Target, a SarA/Rot family transcriptional regulator from Staphylococcus: MNHTEKKIISELKKRHNLKLNDILFLHHLKTTDSRRISLHKVKQSIDFSLMEIHKSLTALTENGIIGKERSTEDERKVFITITDEQEEKMTEVLENFKILIKDTIQS

Starting nanobody, numbered sequentially along the chain: QVQLQESGGGLVQAGGSLRLSCAASGSIFSRNFMGWYRQAPGKQRELVAVIIYRITYLADSVKGRFTISRDNAKNTVYLQMDSLRPEDTAVYYCNARIFRGGYTEYWGQGTQVTVSS

This is the structural model for those sequences.
Amino acid sequence: MNHTEKKIISELKKRHNLKLNDILFLHHLKTTDSRRISLHKVKQSIDFSLMEIHKSLTALTENGIIGKERSTEDERKVFITITDEQEEKMTEVLENFKILIKDTIQS
Amino acid sequence: QVQLQESGGGLVQAGGSLRLSCAASGSIFSRNFMGWYRQAPGKQRELVAVIIYRITYLADSVKGRFTISRDNAKNTVYLQMDSLRPEDTAVYYCNARIFRGGYTEYWGQGTQVTVSS
Repeated sequence: MNHTEKKIISELKKRHNLKLNDILFLHHLKTTDSRRISLHKVKQSIDFSLMEIHKSLTALTENGIIGKERSTEDERKVFITITDEQEEKMTEVLENFKILIKDTIQS
Repeated sequence: QVQLQESGGGLVQAGGSLRLSCAASGSIFSRNFMGWYRQAPGKQRELVAVIIYRITYLADSVKGRFTISRDNAKNTVYLQMDSLRPEDTAVYYCNARIFRGGYTEYWGQGTQVTVSS
């Protein structure tokens, strides 16, 4: 059997210290085309469980690829924040993933 | 466990369009790799397109002419083929790759696409 997807997972961990779900989460954020994204809205729109969302949010924040902040008006409201430098990194990660698909899935 | 059924192939004139469908039976997640390969007579099978969640990849030879999409409610993946060329003539195969503790790959039986000049 072809273990192509295992190679992709291994390379994501090696290159970025990320799991596949983290890449999919990043892509979801990128498609919002916003630098300040309501976590509540993400929870309503993404096809992830709450546990998966928390895991990816944690992983991406710890890697410095995204940030988060609480609303000064209501601390229960959390926003995902993306700086210019973080957007460049997001784009690099997503482009590297597409290249990895091309190089690994072609057999 | 998982079965893939392609449909939508046929004979079409160059410049025309076709839409291939791949209906999956069984447990399929939106986060599995699904895609299309093609094989022309006497040639090796080649990747045409892949979709995982909302991320798509298209081979350079079809980029700008083909689009891959999915309908999770129908458990179906589509390949929209526009501006078809005789060189696109092949048997097109749907593929699903499931990674869940292990690795399993599923193939459809194929659907013939013939593009006449």

All structures and effects on binding are computed, not measured in experiments.

## Variant 1

Up, down or flat: how do Y to A at position 53 and R to P at position 97 affect binding?

Prediction: Down. Originally, Y53 in CDR2 rests on target L24, and R97 in CDR3 forms a salt bridge with target E5. The variant, lacking that ring and charge, cannot be placed reliably. The starting design remains the baseline.

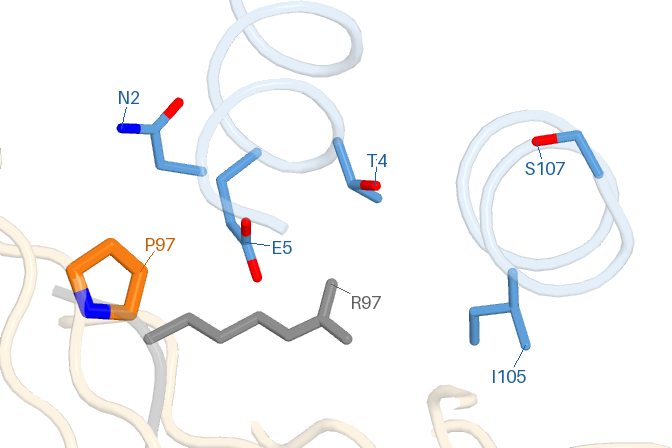
R to P at position 97 near target E5 and I105, with old side chains gray, new ones orange and target residues blue. The close-ups each come from a single predicted structure, whose polar contacts are dashed; some don't hold up in repeat predictions, and the text doesn't count them.

## Variant 2

Do R to G at position 54, T to I at position 56 and Y to F at position 103 improve complementarity?

Prediction: Yes, binding improves. In CDR2, G54 grazes target H27, as the arginine did, and I56 newly brushes target K98. F103 in CDR3 keeps target N2 and E5 but leaves M1. Added packing, of V50 on target I101 and Y53 on target D47, may explain the gain. All three mutations enter the baseline.

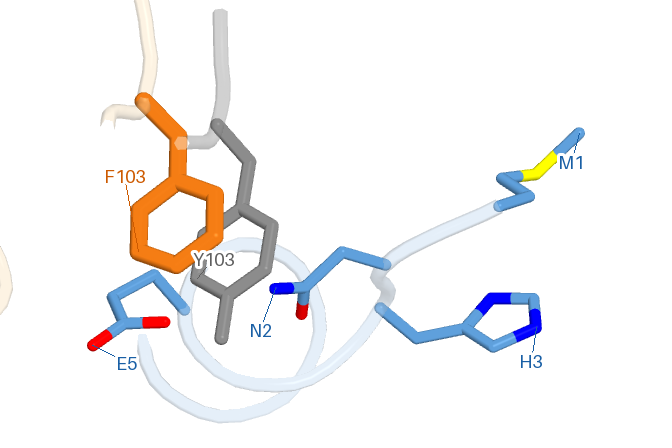
Y to F at position 103 beside target M1, N2 and E5.

## Variant 3

What does I to F at position 55 do to recognition?

Prediction: Recognition suffers greatly. I55 in CDR2 sits against target H27, F97 and K98. Phenylalanine additionally reaches target I23 and L94, but binder F33 and V50 lose target I101. The ring probably disturbs the surrounding fit, so the baseline keeps isoleucine.

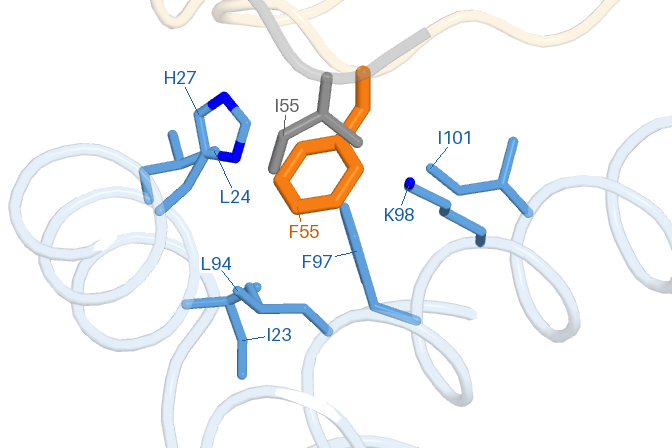
I to F at position 55 among target I23, H27, L94, F97 and K98.

## Variant 4

Is a variant with R to Y at position 31 and Y to H at position 53 worse than the baseline?

Prediction: Yes, far worse. R31 in CDR1 lies on target L24 and F48 and pairs with target E52, while both original residues hydrogen-bond to the target's D47 backbone. No dependable pose emerges, perhaps partly because tyrosine cannot form the salt bridge.

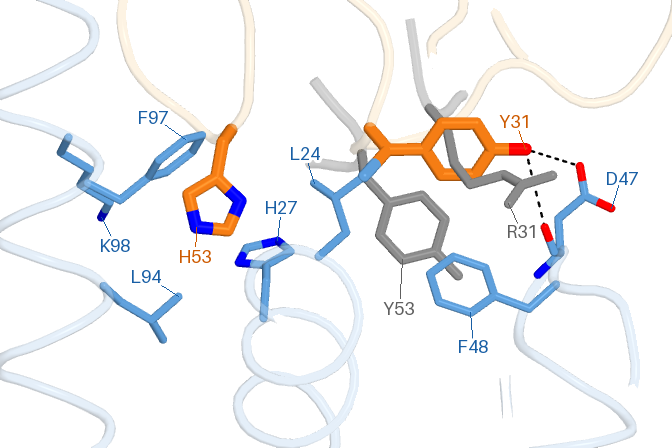
R to Y at position 31 and Y to H at position 53, with target L24, D47 and F48.

## Variant 5

Do S to T at position 30 and I to T at position 52 make the association less stable?

Prediction: Yes, much less stable. S30 in CDR1 hydrogen-bonds to target D47, and I52 in CDR2 nestles against target L20, L24 and F97. The variant's placement is uncertain, but a smaller, polar residue plausibly suits that hydrophobic patch poorly.

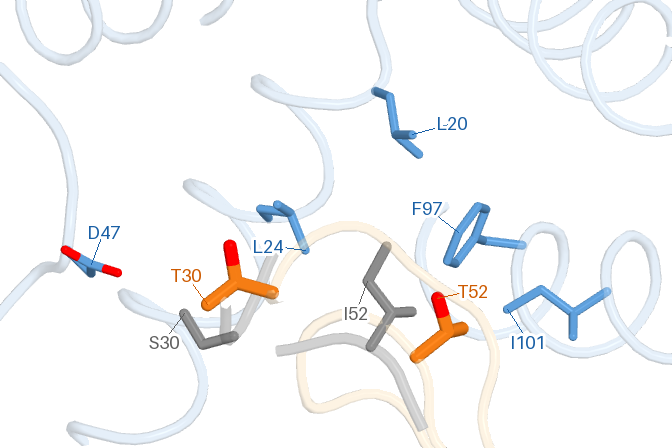
S to T at position 30 and I to T at position 52, with target L20, L24, D47 and F97.

## Variant 6

How do I to L at position 52 and F to Y at position 103 alter recognition?

Prediction: Recognition worsens. Leucine keeps isoleucine's partners, but Y103 loses target N2 and E5, and binder F33 slips off target I101 and I105. Either the altered branching or the restored hydroxyl could be responsible.

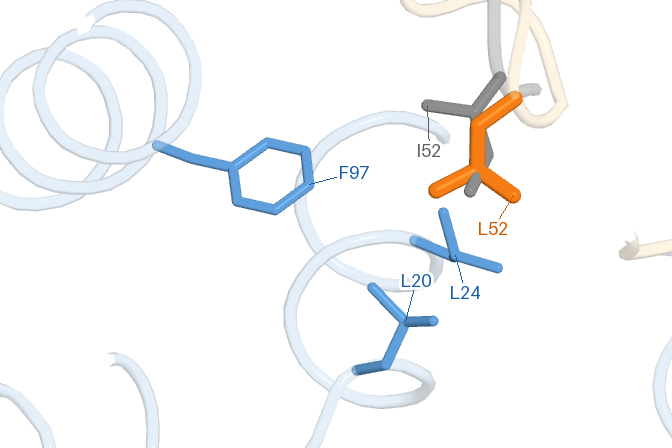
I to L at position 52 against target L20, L24 and F97.

## Variant 7

Does binding go up, down or stay flat with S to G at position 30, I to N at position 52 and R to Q at position 97?

Prediction: Sharply down. These mutations remove the hydroxyl bonded to target D47, the hydrocarbon against target L20, L24 and F97, and the charge facing target E5. Without a trustworthy pose, their contributions remain unclear.

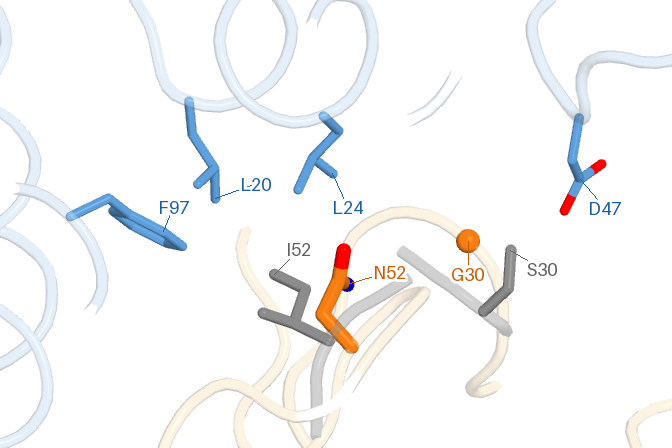
I to N at position 52 and S to G at position 30, overlaid on the baseline pose near target L24, D47 and F97.

## Variant 8

Do S to P at position 30, I to M at position 52 and Y to D at position 53 improve the fit?

Prediction: No, binding worsens greatly. Y53 spans target L24, H28 and D47 in the baseline. Aspartate could repel target D47, proline lacks serine's hydroxyl, and methionine is floppier than isoleucine. These are possibilities only, since the model settles on no convincing arrangement.

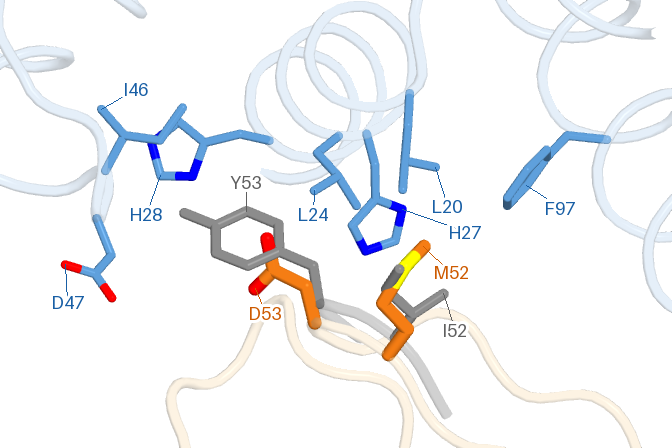
Y to D at position 53 and I to M at position 52, near target L24, H28, D47 and F97.

## Variant 9

How well is the target recognised with Y to G at position 53 and G to L at position 54?

Prediction: Far less well. Glycine gives up tyrosine's packing and its hydrogen bonds to target H28 and D47. L54 only skims target H27, as G54 did, so its bulk apparently cannot replace the neighbouring ring.

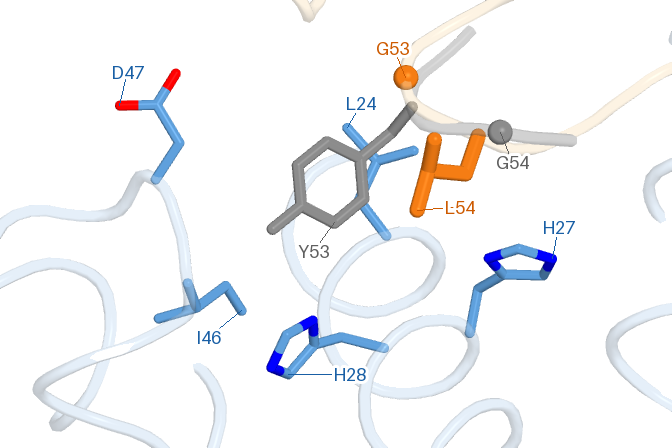
Y to G at position 53 and G to L at position 54, near target L24, H27, H28 and D47.

## Variant 10

Is binding worse than the baseline's with F to S at position 29 and R to S at position 100?

Prediction: No, it is better. Neither position, in CDR1 and CDR3 respectively, steadily touches the target before or after. Binder Y53 leaves target H28 and shifts its hydrogen bond from target D47's backbone to its side chain, which does not clearly explain the gain. Both serines are carried forward.

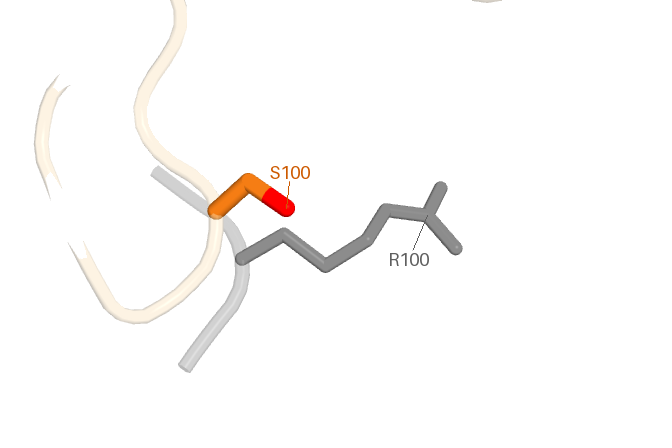
R to S at position 100, with no target residue close enough to draw.

## Variant 11

Do S to Y at position 30 and F to W at position 33 destabilise the association?

Prediction: Yes, severely. Position 30 now only brushes target D47 with either residue. F33 in CDR1 fits among target I8, F97, I101 and I105, whereas tryptophan keeps only I8 and I105. Framework Y37 also loses its hydrogen bond to the target's I105 backbone. The larger ring may be too bulky here.

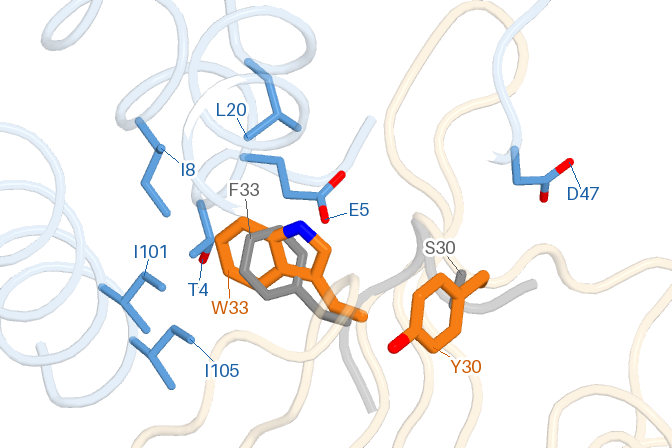
F to W at position 33 and S to Y at position 30, with target I8, D47, I101 and I105.

## Variant 12

How do R to S at position 31 and V to T at position 50 change recognition?

Prediction: Recognition worsens greatly, leaving the pose unresolved. Serine has neither arginine's reach along target L24 and F48 nor its charge for target E52. Threonine puts a hydroxyl where V50 in CDR2 meets target I101 and I105. Either mismatch could matter.

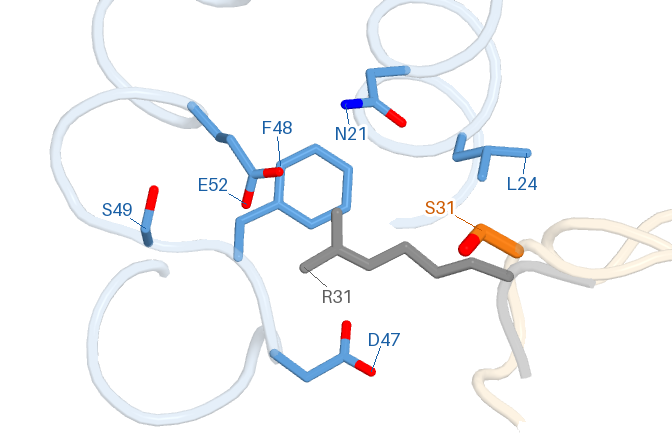
R to S at position 31, overlaid on the baseline pose near target L24, F48 and E52.

## Variant 13

Up, down or flat: what follows from F to W at position 33, V to M at position 50 and F to P at position 103?

Prediction: Far down. W33 abandons target F97, I101 and I105, lying against T4, E5 and I8 instead. M50 scarcely reaches target I101, and P103 loses target E5. Larger residues again seem to disrupt the hydrophobic cluster, though proline may contribute.

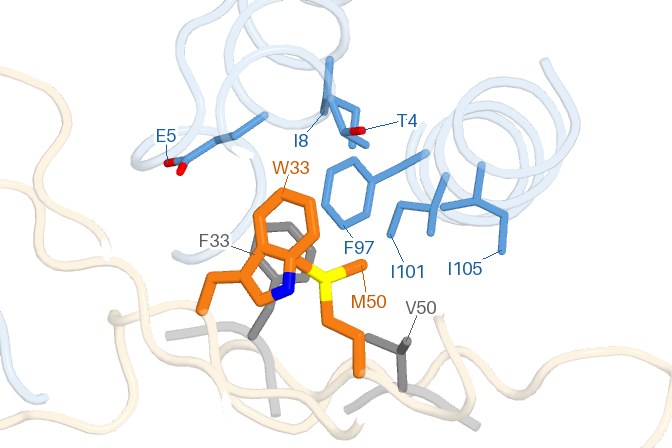
F to W at position 33 and V to M at position 50, among target E5, I8, I101 and I105.

## Variant 14

Does T to A at position 104 improve complementarity?

Prediction: Yes, binding improves. This CDR3 position has no lasting target contact with either residue, so contacts offer no explanation. An indirect effect on loop shape is possible. A104 joins the baseline.

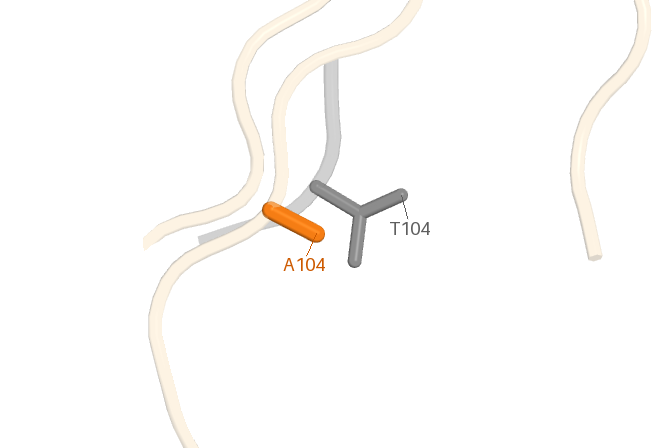
T to A at position 104, with no target residue near enough to show.

## Variant 15

What happens to recognition with Y to W at position 53, F to S at position 103 and E to S at position 105?

Prediction: Recognition suffers. W53 adds target I46 and bonds to the target's L24 backbone, but loses tyrosine's hydrogen bond to target D47. S103 hardly reaches target N2 and E5, where phenylalanine packed, and binder position 105 stays out of contact. The losses apparently outweigh the gains.

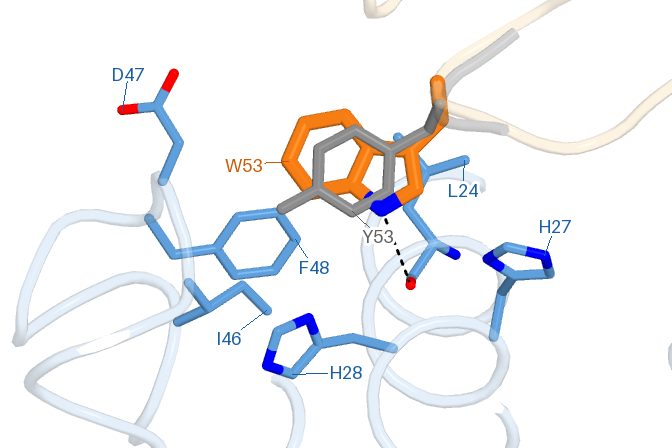
Y to W at position 53 beside target L24, I46, D47 and F48.

## Variant 16

Is a variant with R to I at position 31 and V to A at position 50 worse than the baseline?

Prediction: Yes, much worse. I31 retains none of arginine's contacts, including the salt bridge with target E52, and the shorter A50 loses target I101. The binder shifts on the target, suggesting that one or both original residues hold it in register.

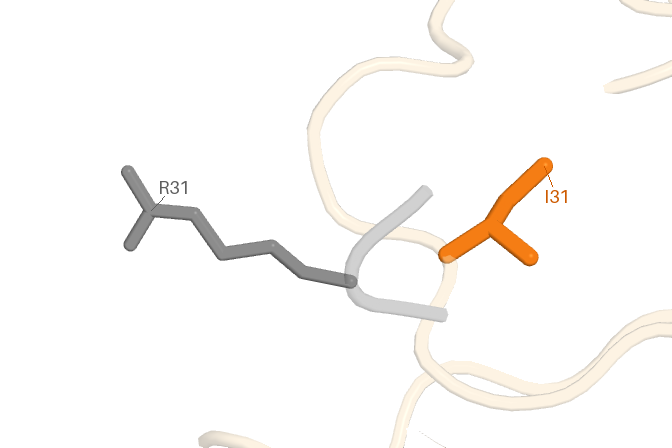
R to I at position 31, with the baseline overlaid on the new pose and no target residue close enough to draw.

## Variant 17

Do R to M at position 97 and F to I at position 103 make the complex less stable?

Prediction: Yes, far less stable. R97 now rests on target I105, whereas methionine lies against target E5. I103 keeps target E5 but loses N2. Binder F33's packing and Y37's hydrogen bond at target I105 also disappear, suggesting that CDR3 helps secure this region.

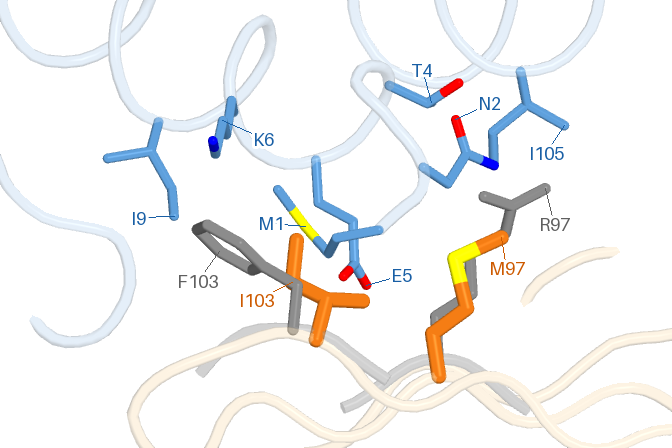
F to I at position 103 and R to M at position 97, near target N2, E5 and I105.

## Variant 18

How do N to D at position 32 and F to V at position 99 alter recognition?

Prediction: Recognition improves. Position 32 in CDR1 makes no steady contact either way. In CDR3, F99 touches target E5, I8, I9 and L20, while valine keeps only L20. However, the backbones of binder G102 and F103 gain hydrogen bonds to target N2, and F103 reaches target I8. The smaller residue may let the loop settle closer, though D32 could contribute. Both mutations are kept.

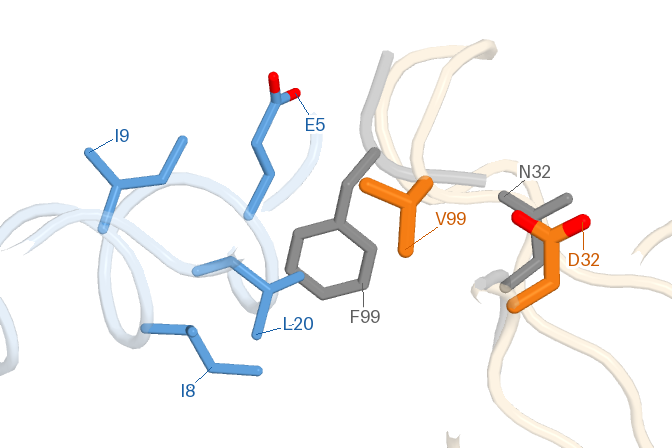
F to V at position 99 and N to D at position 32, with target E5, I8, I9 and L20.

## Variant 19

Is binding up, down or flat with Y to D at position 53 and I to L at position 55?

Prediction: Down. D53 keeps target L24 but loses D47 and F48, perhaps through lost bulk and charge repulsion. Leucine preserves isoleucine's contacts, yet binder F33 comes away from target F97, I101 and I105. The baseline stands.

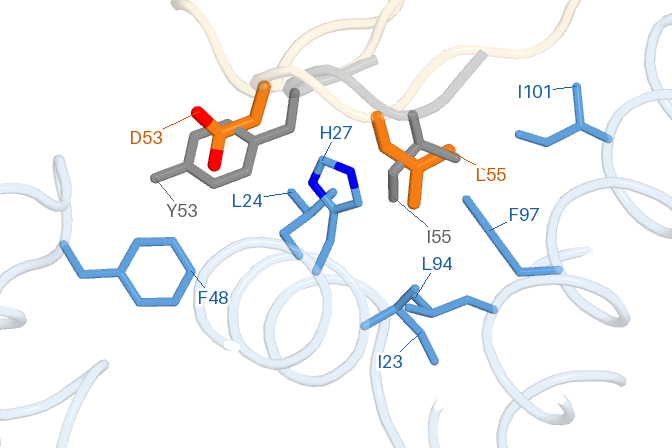
I to L at position 55 and Y to D at position 53, near target L24, H27, F48 and F97.

## The resulting design

The best design combines the mutations of variants 2, 10, 14 and 18 and is predicted to bind far better than the start: QVQLQESGGGLVQAGGSLRLSCAASGSISSRDFMGWYRQAPGKQRELVAVIIYGIIYLADSVKGRFTISRDNAKNTVYLQMDSLRPEDTAVYYCNARIVSGGFAEYWGQGTQVTVSS

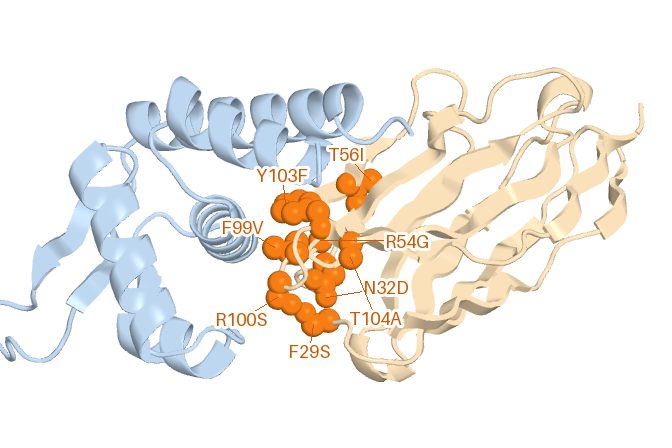
The final complex, with the target pale blue, the binder pale orange and mutated side chains as orange spheres.

The predictions favor a closely fitted hydrophobic core, with binder F33, V50, I52 and I55 covering target L24, F97, I101 and I105. Beside it, they favor long, positive R31 for target E52 and aromatic, hydrogen-bonding Y53 for target D47 and F48. Binder Y37, L47, Y57 and R97 hold the target's C-terminal stretch, while compact V99 and aromatic F103 accompany a CDR3 backbone bonded to target N2.

They disfavor phenylalanine at position 55. Variants with tryptophan at 33, polar residues at 50 or 52, or replacements for R31, Y53 or R97 also fare worse, although those mutations never appear alone. The modelled gains come from changes around these anchors, often to smaller side chains.